The target is a CENP-V/GFA domain-containing protein from Pseudomonadota.

Target sequence: MPYSGSCACGAVTATIAGEPVAVRQCWCRQCQRMAAGSPTTNAMFATDDLELSGTLTTASYVAASGNTLTQSFCGACGTPVMGQSSARPQFRTLRLGFLDDAKDLTPTVAIWTDDAPSWAYIDPALETFPRQPPAPTNPSPIGRGSEPAKSAEG

Starting minibinder: GVTEEELAAADKMTAKELMAIADKNLKSMSREQKKEYLRILIYFPDVDSEQMALFLRAFLRRLAQ

The predicted pose of the binder on its target:
């Protein structure tokens, strides 16, 4: 079933043809600024599944990595809509509050929890990371932990 | 799909070149394959990292299977 999103005033809307590839919370300071002291909760979709209508206002900055991070929102009502990184143009990070009916989209991860204020409640069932999550493990196709280069075996 | 020529050349490719191959195949990836790809992209903020290239090569070889 496709998802839809709308800002508070209705000027920005979206349809999304696919399921999110990840749903997670971010407690970094920039996310807290966006979410008024709360984490953002984000559903990450393939860009090609997303159709937007209306005019987004954007704000961008260059991160320490050199990547441009862009936040998009409705300029008329302020509703946060999505984020994106120049490192990952094939994915968009939609703010869960923009989605019209996303009650069944459940976060499984919280990142940057070291920035969470001392009063924050973080559900202990979530997988948490104090900052960025660690690199994924790339075991060989035969189930043994090995260097990625050994995947020449097939 | 990922071609035999691309796999043979993968050891000499940068992370950016390997991403271009993965991106050509994005629509045919399963949801689990997209999640794996996204986790690699999120972890490595420097898209030209040799470490990222190692993870992407392994990912592309699994994708070709």
């Amino acid at each position: 079933m496709p998802y839809s999103g709308s800002c508070a005033c209705g000027a920005v809307t979206a349809t999304i043809a696919g399921e999110p590839v990840a749903v997670r919370q971010c407690w970094c300071r920039q996310c807290q600024r966006m979410a008024a002291g709360s984490p953002t909760t984000n559903a990450m979709f393939a860009t090609d599944d997303l159709e937007l209508s209306g005019t987004l206002t954007t704000a961008s900055y260059v991160a320490a990595s050199g990547n441009t991070l862009t936040q998009s929102f409705c300029g008329a009502c302020g509703t946060p809509v999505m984020g994106q990184s120049s490192a990952r143009p094939q994915f968009r990070t939609l703010r869960l509050g923009f989605l019209d009916d996303a009650k069944d989209l459940t976060p499984t991860v919280a990142i940057w929890t070291d920035d969470a204020p001392s009063w924050a409640y973080i559900d202990p069932a979530l997988e948490t990371f104090p900052r960025q999550p660690p690199a994924p493990t790339n075991p060989s196709p035969i189930g043994r932990g090995s260097e990625p280069a050994k995947s020449a075996e097939g | 799909g990922v071609t035999e020529e691309e796999l043979a050349a993968a050891d000499k490719m940068t992370a950016k070149e390997l991403m271009a191959i993965a991106d050509k195949n994005l629509k045919s990836m399963s949801r689990e394959q997209k999640k794996e790809y996204l986790r690699i992209l999120i972890y490595f903020p420097d898209v030209d990292s040799e470490q990222m290239a190692l993870f992407l090569r392994a990912f592309l070889r699994r994708l070709a299977q």

Nothing here was measured in a lab: all structures and outcomes are computed predictions.

## Variant 1

Q: Is E36Q+Y37E+R39F predicted to raise or lower affinity relative to the parent, the best design so far?

A: Lower it. In the parent's third helix, Y37 hydrogen-bonds to target Q90 and rests against target F91, while E36 and R39 only graze the target. The variant has no reliable placement. Losing the aromatic ring is a plausible cause, though the mutations are not tested separately.

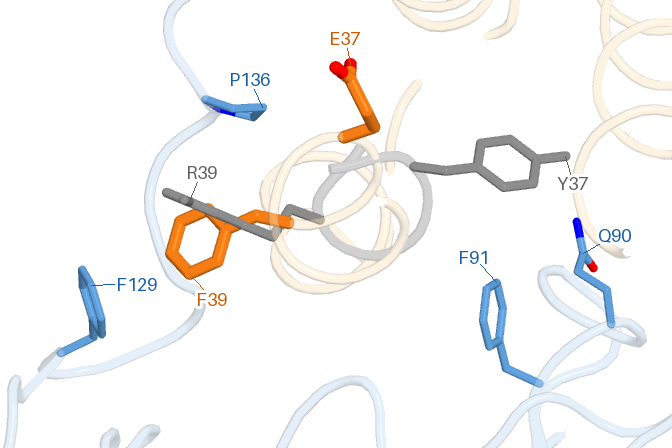
Y37E+R39F, overlaid on the parent's pose near target Q90, F91, F129 and P136, with old side chains gray, new ones orange and target residues blue. Throughout, dashed lines are the polar contacts of just the one model drawn; a bond that most other predictions lack is treated as absent in the text.

## Variant 2

Q: What's the verdict on K34L+R61Q?

A: Unfavourable, with weaker predicted binding and an uncertain pose. The parent's K34, in helix 3, lies against target V21; R61, in helix 4, makes no lasting contact. Leucine might seem to suit a valine neighbour, so the contacts leave this loss unexplained.

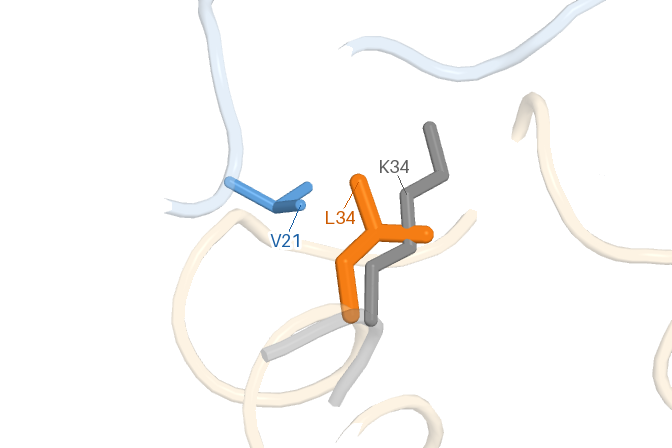
K34L beside target V21.

## Variant 3

Q: Is L41Q predicted to bind the target more strongly?

A: No, more weakly. Binder L41, in helix 3, nestles against target R88, Q90 and F91, and its backbone hydrogen-bonds to R88. Glutamine leaves the pose unresolved, probably because a polar amide suits this partly aromatic surface poorly.

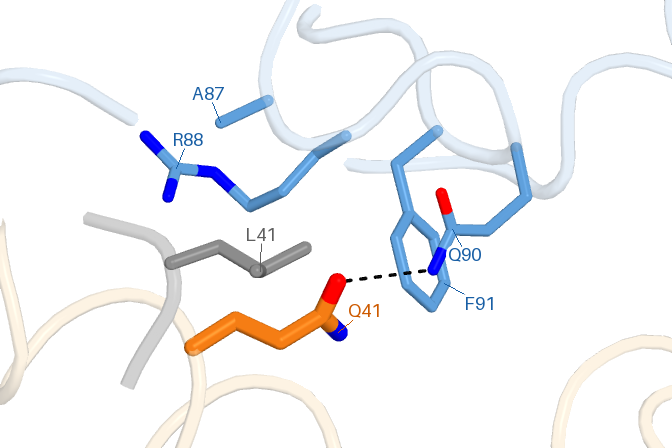
L41Q among target A87, R88, Q90 and F91.

## Variant 4

Q: If we swap in D23Q+K34T, does the binder hold on any differently?

A: Yes, its predicted hold is much weaker. The parent's D23, in helix 2, hydrogen-bonds to target Q90, and K34 touches target V21. No dependable pose emerges. Removing D23's charge or shortening K34 could each disturb a contact.

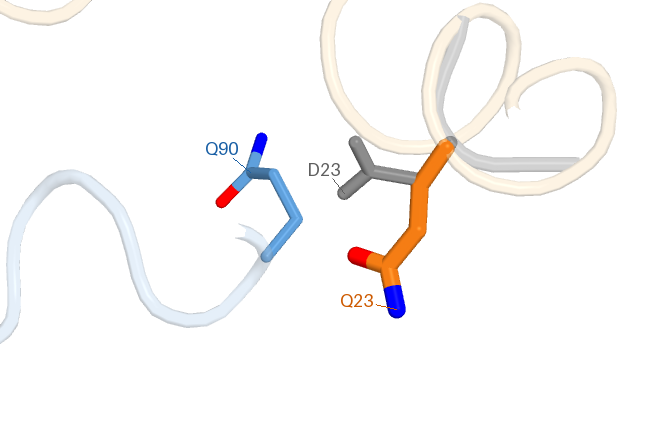
D23Q near target Q90, overlaid on the parent's pose.

## Variant 5

Q: Is I42L expected to enhance affinity, reduce it or be neutral?

A: Roughly neutral, so the parent stays. In helix 3, leucine keeps isoleucine's contacts with target M44 and R88 and also reaches target R24. This site seems to accept either hydrophobic shape.

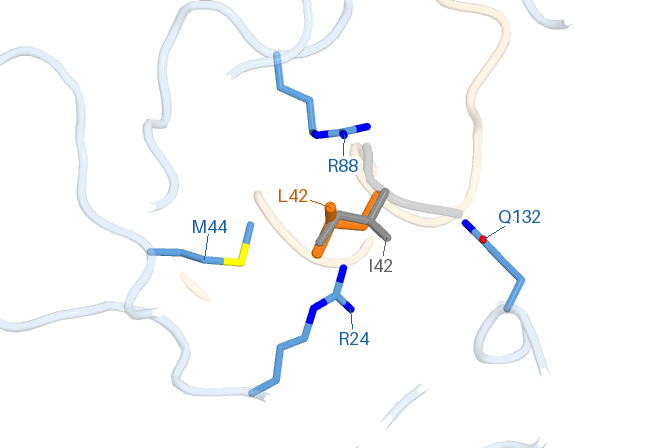
I42L with target R24, M44, R88 and Q132.

## Variant 6

Q: What's the verdict on L41I?

A: Unfavourable: predicted binding weakens. Leucine's fit against target R88, Q90 and F91 gives way to an uncertain pose. Isoleucine is similarly hydrophobic but branches nearer the backbone, which suggests that shape matters here too.

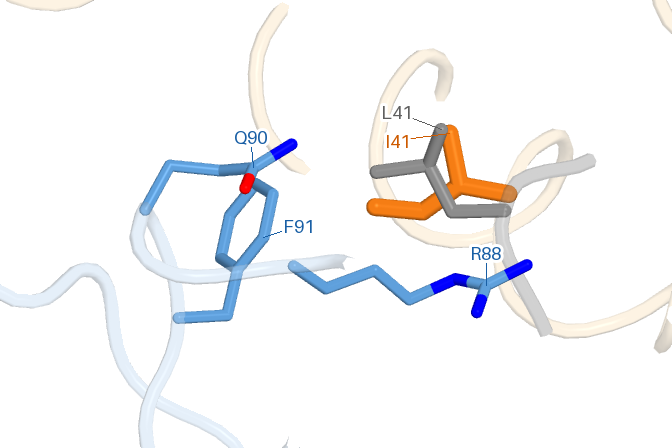
L41I beside target R88, Q90 and F91.

## Variant 7

Q: Is L38I+V47P predicted to bind more strongly?

A: No, more weakly. The parent's L38, in helix 3, meets a hydrophobic patch of target V21, M44 and F91, while its loop residue V47 brushes target A87. The variant cannot be placed reliably. Either altered branching or a stiffer loop could be responsible.

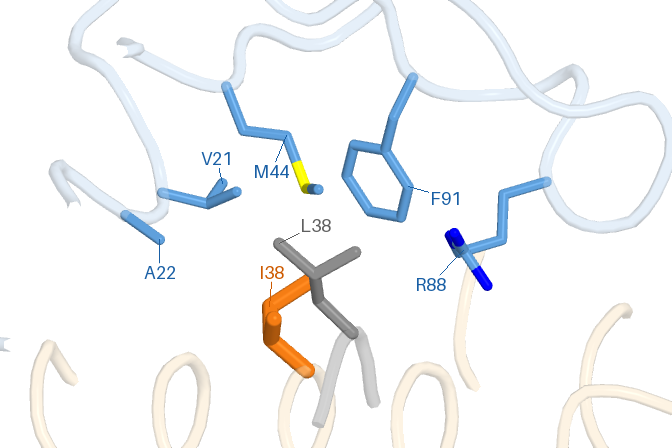
L38I among target V21, A22, M44, R88 and F91.

## Variant 8

Q: Does L38Q+F44Y+Q65I change the binder's hold?

A: Yes, the predicted hold loosens, and the pose is uncertain. Of the three binder residues replaced, only L38 has steady target contacts. A polar glutamine facing its hydrophobic patch is the likeliest problem, although the two loop mutations may contribute.

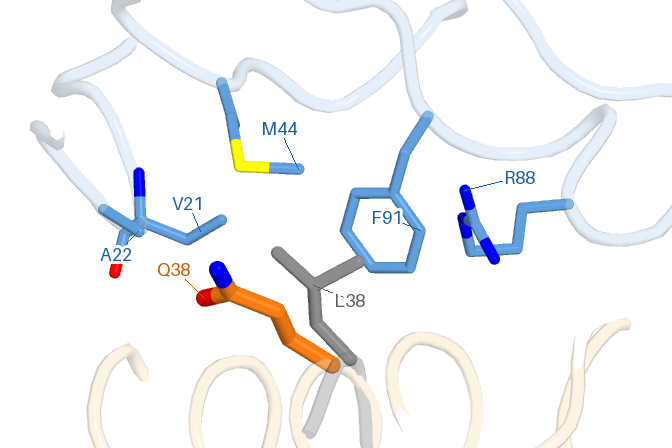
L38Q, overlaid on the parent's pose, with target V21, A22, M44, R88 and F91.

## Variant 9

Q: How would you categorise F55L's predicted effect on affinity?

A: Affinity-reducing. Binder F55, in helix 4, lies along target loop residues A135, P136 and N138. With leucine, no convincing pose is found. A broad ring probably covers this proline-rich stretch better than a smaller, branched side chain.

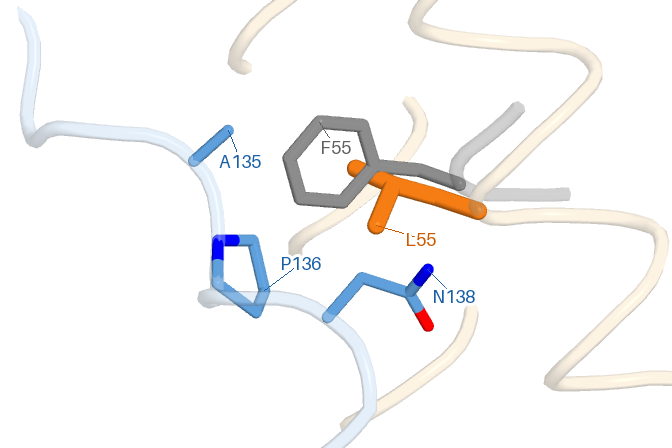
F55L beside target A135, P136 and N138.

## Variant 10

Q: What's the verdict on I40V+L41R?

A: Very unfavourable, with much weaker predicted binding and no reliable pose. The parent's I40 only skims target P136, whereas L41 sits against target R88, Q90 and F91. Arginine would bring positive charge beside R88, a plausible penalty, though I40V may add to it.

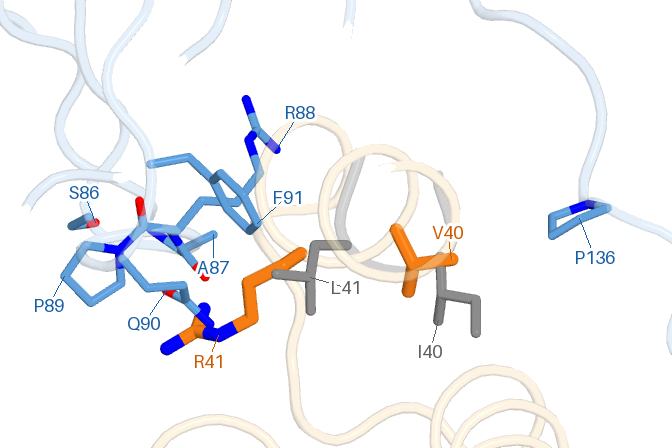
I40V+L41R, overlaid on the parent's pose, near target R88, Q90, F91 and P136.

## Variant 11

Q: Is K35A+E36A predicted to bind more strongly?

A: No, it appears comparable, and the parent stays. In helix 3, alanine at 35 keeps only a faint contact with target V21, and position 36 loses its slight touch on target N138. Binder R31 also leaves target E19. These contacts apparently contribute little.

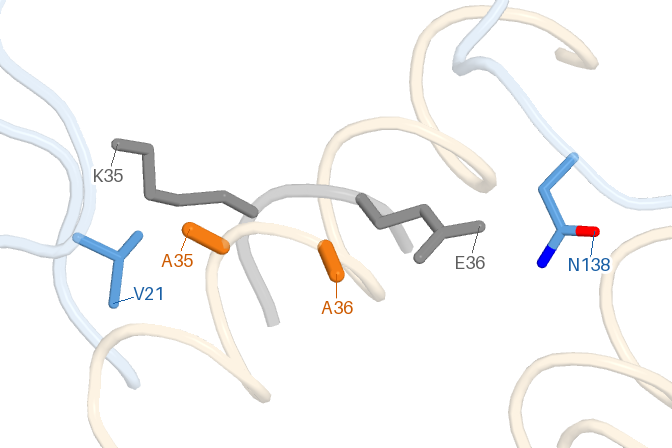
K35A+E36A with target V21 and N138.

## Variant 12

Q: If we swap in K35Y, does the binder hold on any differently?

A: Yes, it is predicted to hold better, and it becomes the parent. Lysine touched target V21; tyrosine covers both V21 and A22, and its ring probably suits these small nonpolar strand residues. Binder E36 and R39 gain contact with target P136, and R39 hydrogen-bonds to target P134's backbone. Binder R31 and F55 lose contact with target E19 and P136, respectively.

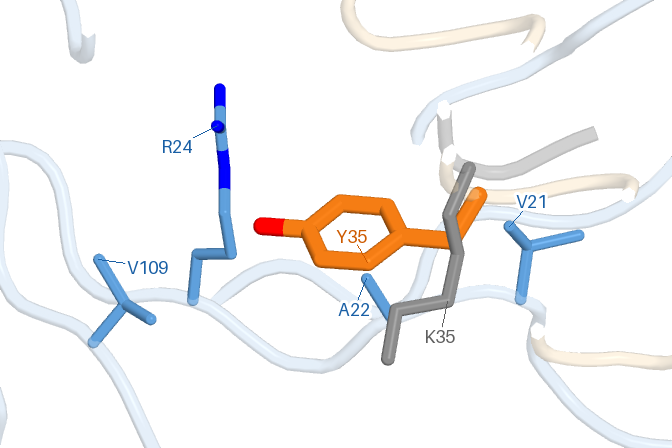
K35Y with target V21, A22, R24 and V109.

## Variant 13

Q: Is R31Q+I42M+P45E expected to enhance affinity, reduce it or be neutral?

A: Enhance it, and all three mutations carry forward. At 31, in helix 3, arginine touched target V21 and hydrogen-bonded to target P20's backbone; glutamine bonds to the backbones of both E19 and P20. Flexible M42 reaches target R24, M44 and R88, where this parent's isoleucine met only R88.

In the binder's loop, E45 gives up proline's backbone hydrogen bond to target N67 for light contacts that include R88, a complementary charge. Binder L41 loses contact with target Q90. No single mutation can take the credit.

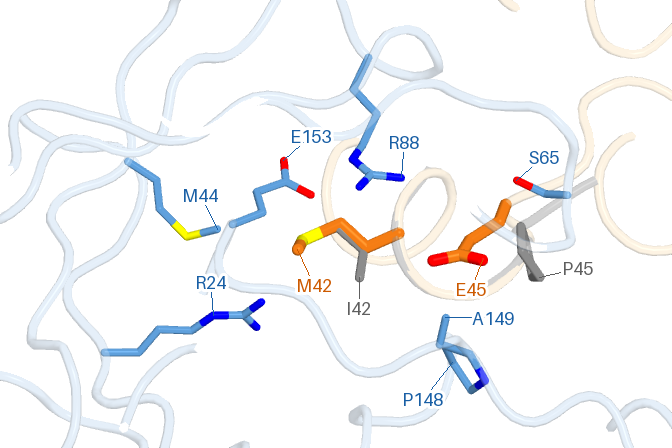
I42M+P45E near target R24, M44, S65, R88 and P148.

## Variant 14

Q: What's the verdict on Q31R+Y35K?

A: Very unfavourable: predicted binding drops sharply. Restored R31 touches target E19 but lacks glutamine's hydrogen bonds to the target backbone. K35 keeps target V21 but loses A22. This fits the earlier benefit of tyrosine, without isolating glutamine's share.

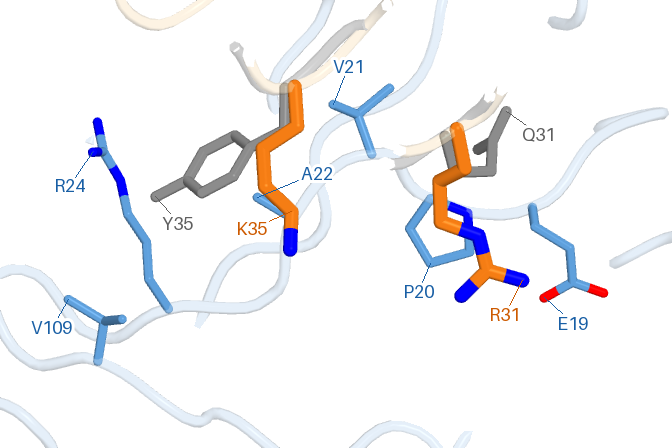
Q31R+Y35K near target E19, P20, V21 and A22.

## Variant 15

Q: Is Y43W+M52K predicted to bind more strongly?

A: Yes, and it becomes the parent. Y43, in helix 3, lay against target P133, P134 and A135. The larger tryptophan spans target A135, P136, S146, E147 and P148, hydrogen-bonding to the backbones of S146 and E147.

The pose shifts: binder F55 regains target P136, while E36 and R39 lose their contacts around it. Position 52, in helix 4, has no lasting target contact with either side chain, so tryptophan is the likelier contributor, though it is not tested alone.

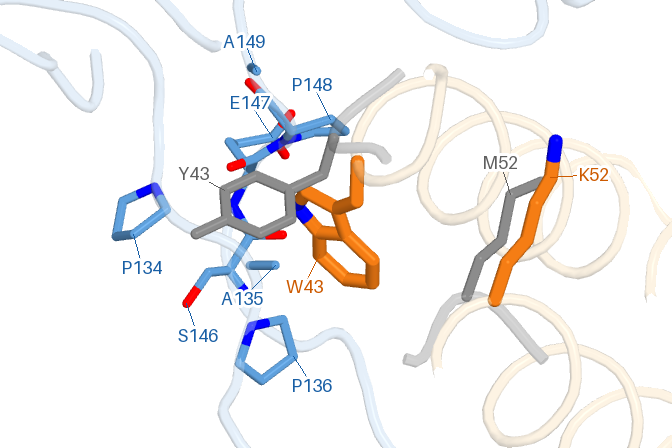
Y43W+M52K, with target P134 to P136 and S146 to A149.

## Variant 16

Q: Does L38P change the binder's hold?

A: Yes, the predicted hold is far weaker. Leucine met target M44 and F91; proline touches V21 and F91 instead. Binder Q31 loses its hydrogen bonds to the target backbone and Y35 leaves V21, perhaps because proline distorts helix 3. New contacts from Y35 and E36 to target R144, P141 and I142 do not compensate.

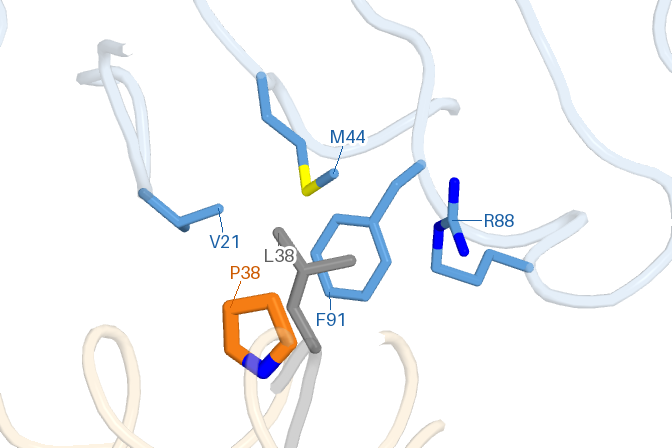
L38P among target V21, M44, R88 and F91.

## Variant 17

Q: How would you categorise L41A's predicted effect on affinity?

A: Affinity-reducing. Alanine keeps leucine's contact with target R88 but no longer reaches F91. Binder Y37 and M42 gain contacts with target Q90 and M44, respectively, but these apparently cannot replace the missing hydrophobic bulk.

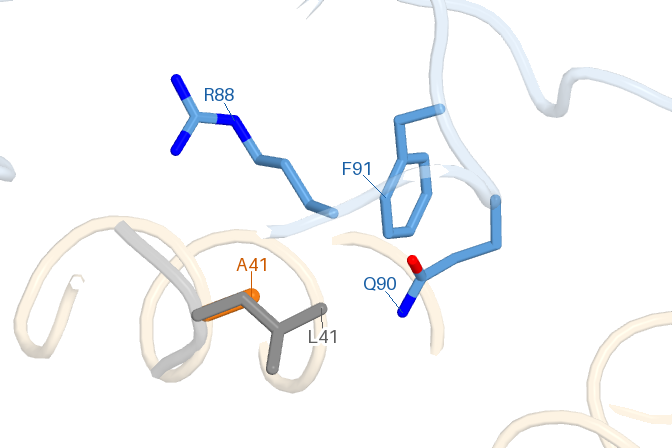
L41A beside target R88, Q90 and F91.

## What the predictions favor

The best design is variant 15, carrying R31Q+K35Y+I42M+Y43W+P45E+M52K. It has a confidently modelled interface and is predicted to bind far better than the start.

Final sequence: GVTEEELAAADKMTAKELMAIADKNLKSMSQEQKYEYLRILMWFEDVDSEQKALFLRAFLRRLAQ

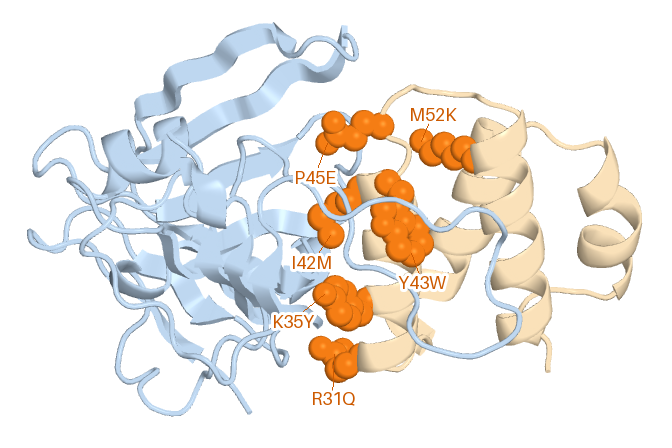
The final complex, with the target pale blue, the binder pale orange and mutated side chains as orange spheres.

The predictions favor a binder whose third helix presents hydrophobic side chains to target V21, A22, M44 and F91. That means tyrosine at 35 and leucine at 38 and 41, with 41 preferring leucine to every replacement tried. Position 42 accepts isoleucine, leucine or methionine. Along the target's proline-rich loop, large aromatics are favored: phenylalanine at 55 and, probably, tryptophan at 43.

Polar partners complete the final model, though none is tested alone. Binder D23 and Y37 hydrogen-bond to target Q90, Q31 bonds to the backbone of target E19 and P20, and E45 forms a salt bridge with target R88.

The predictions argue against proline at 38, polar residues at 38 or 41, and smaller side chains at 41 or 55. Replacing K34 or Y37 also warrants caution, although those losses come only in combination with other mutations.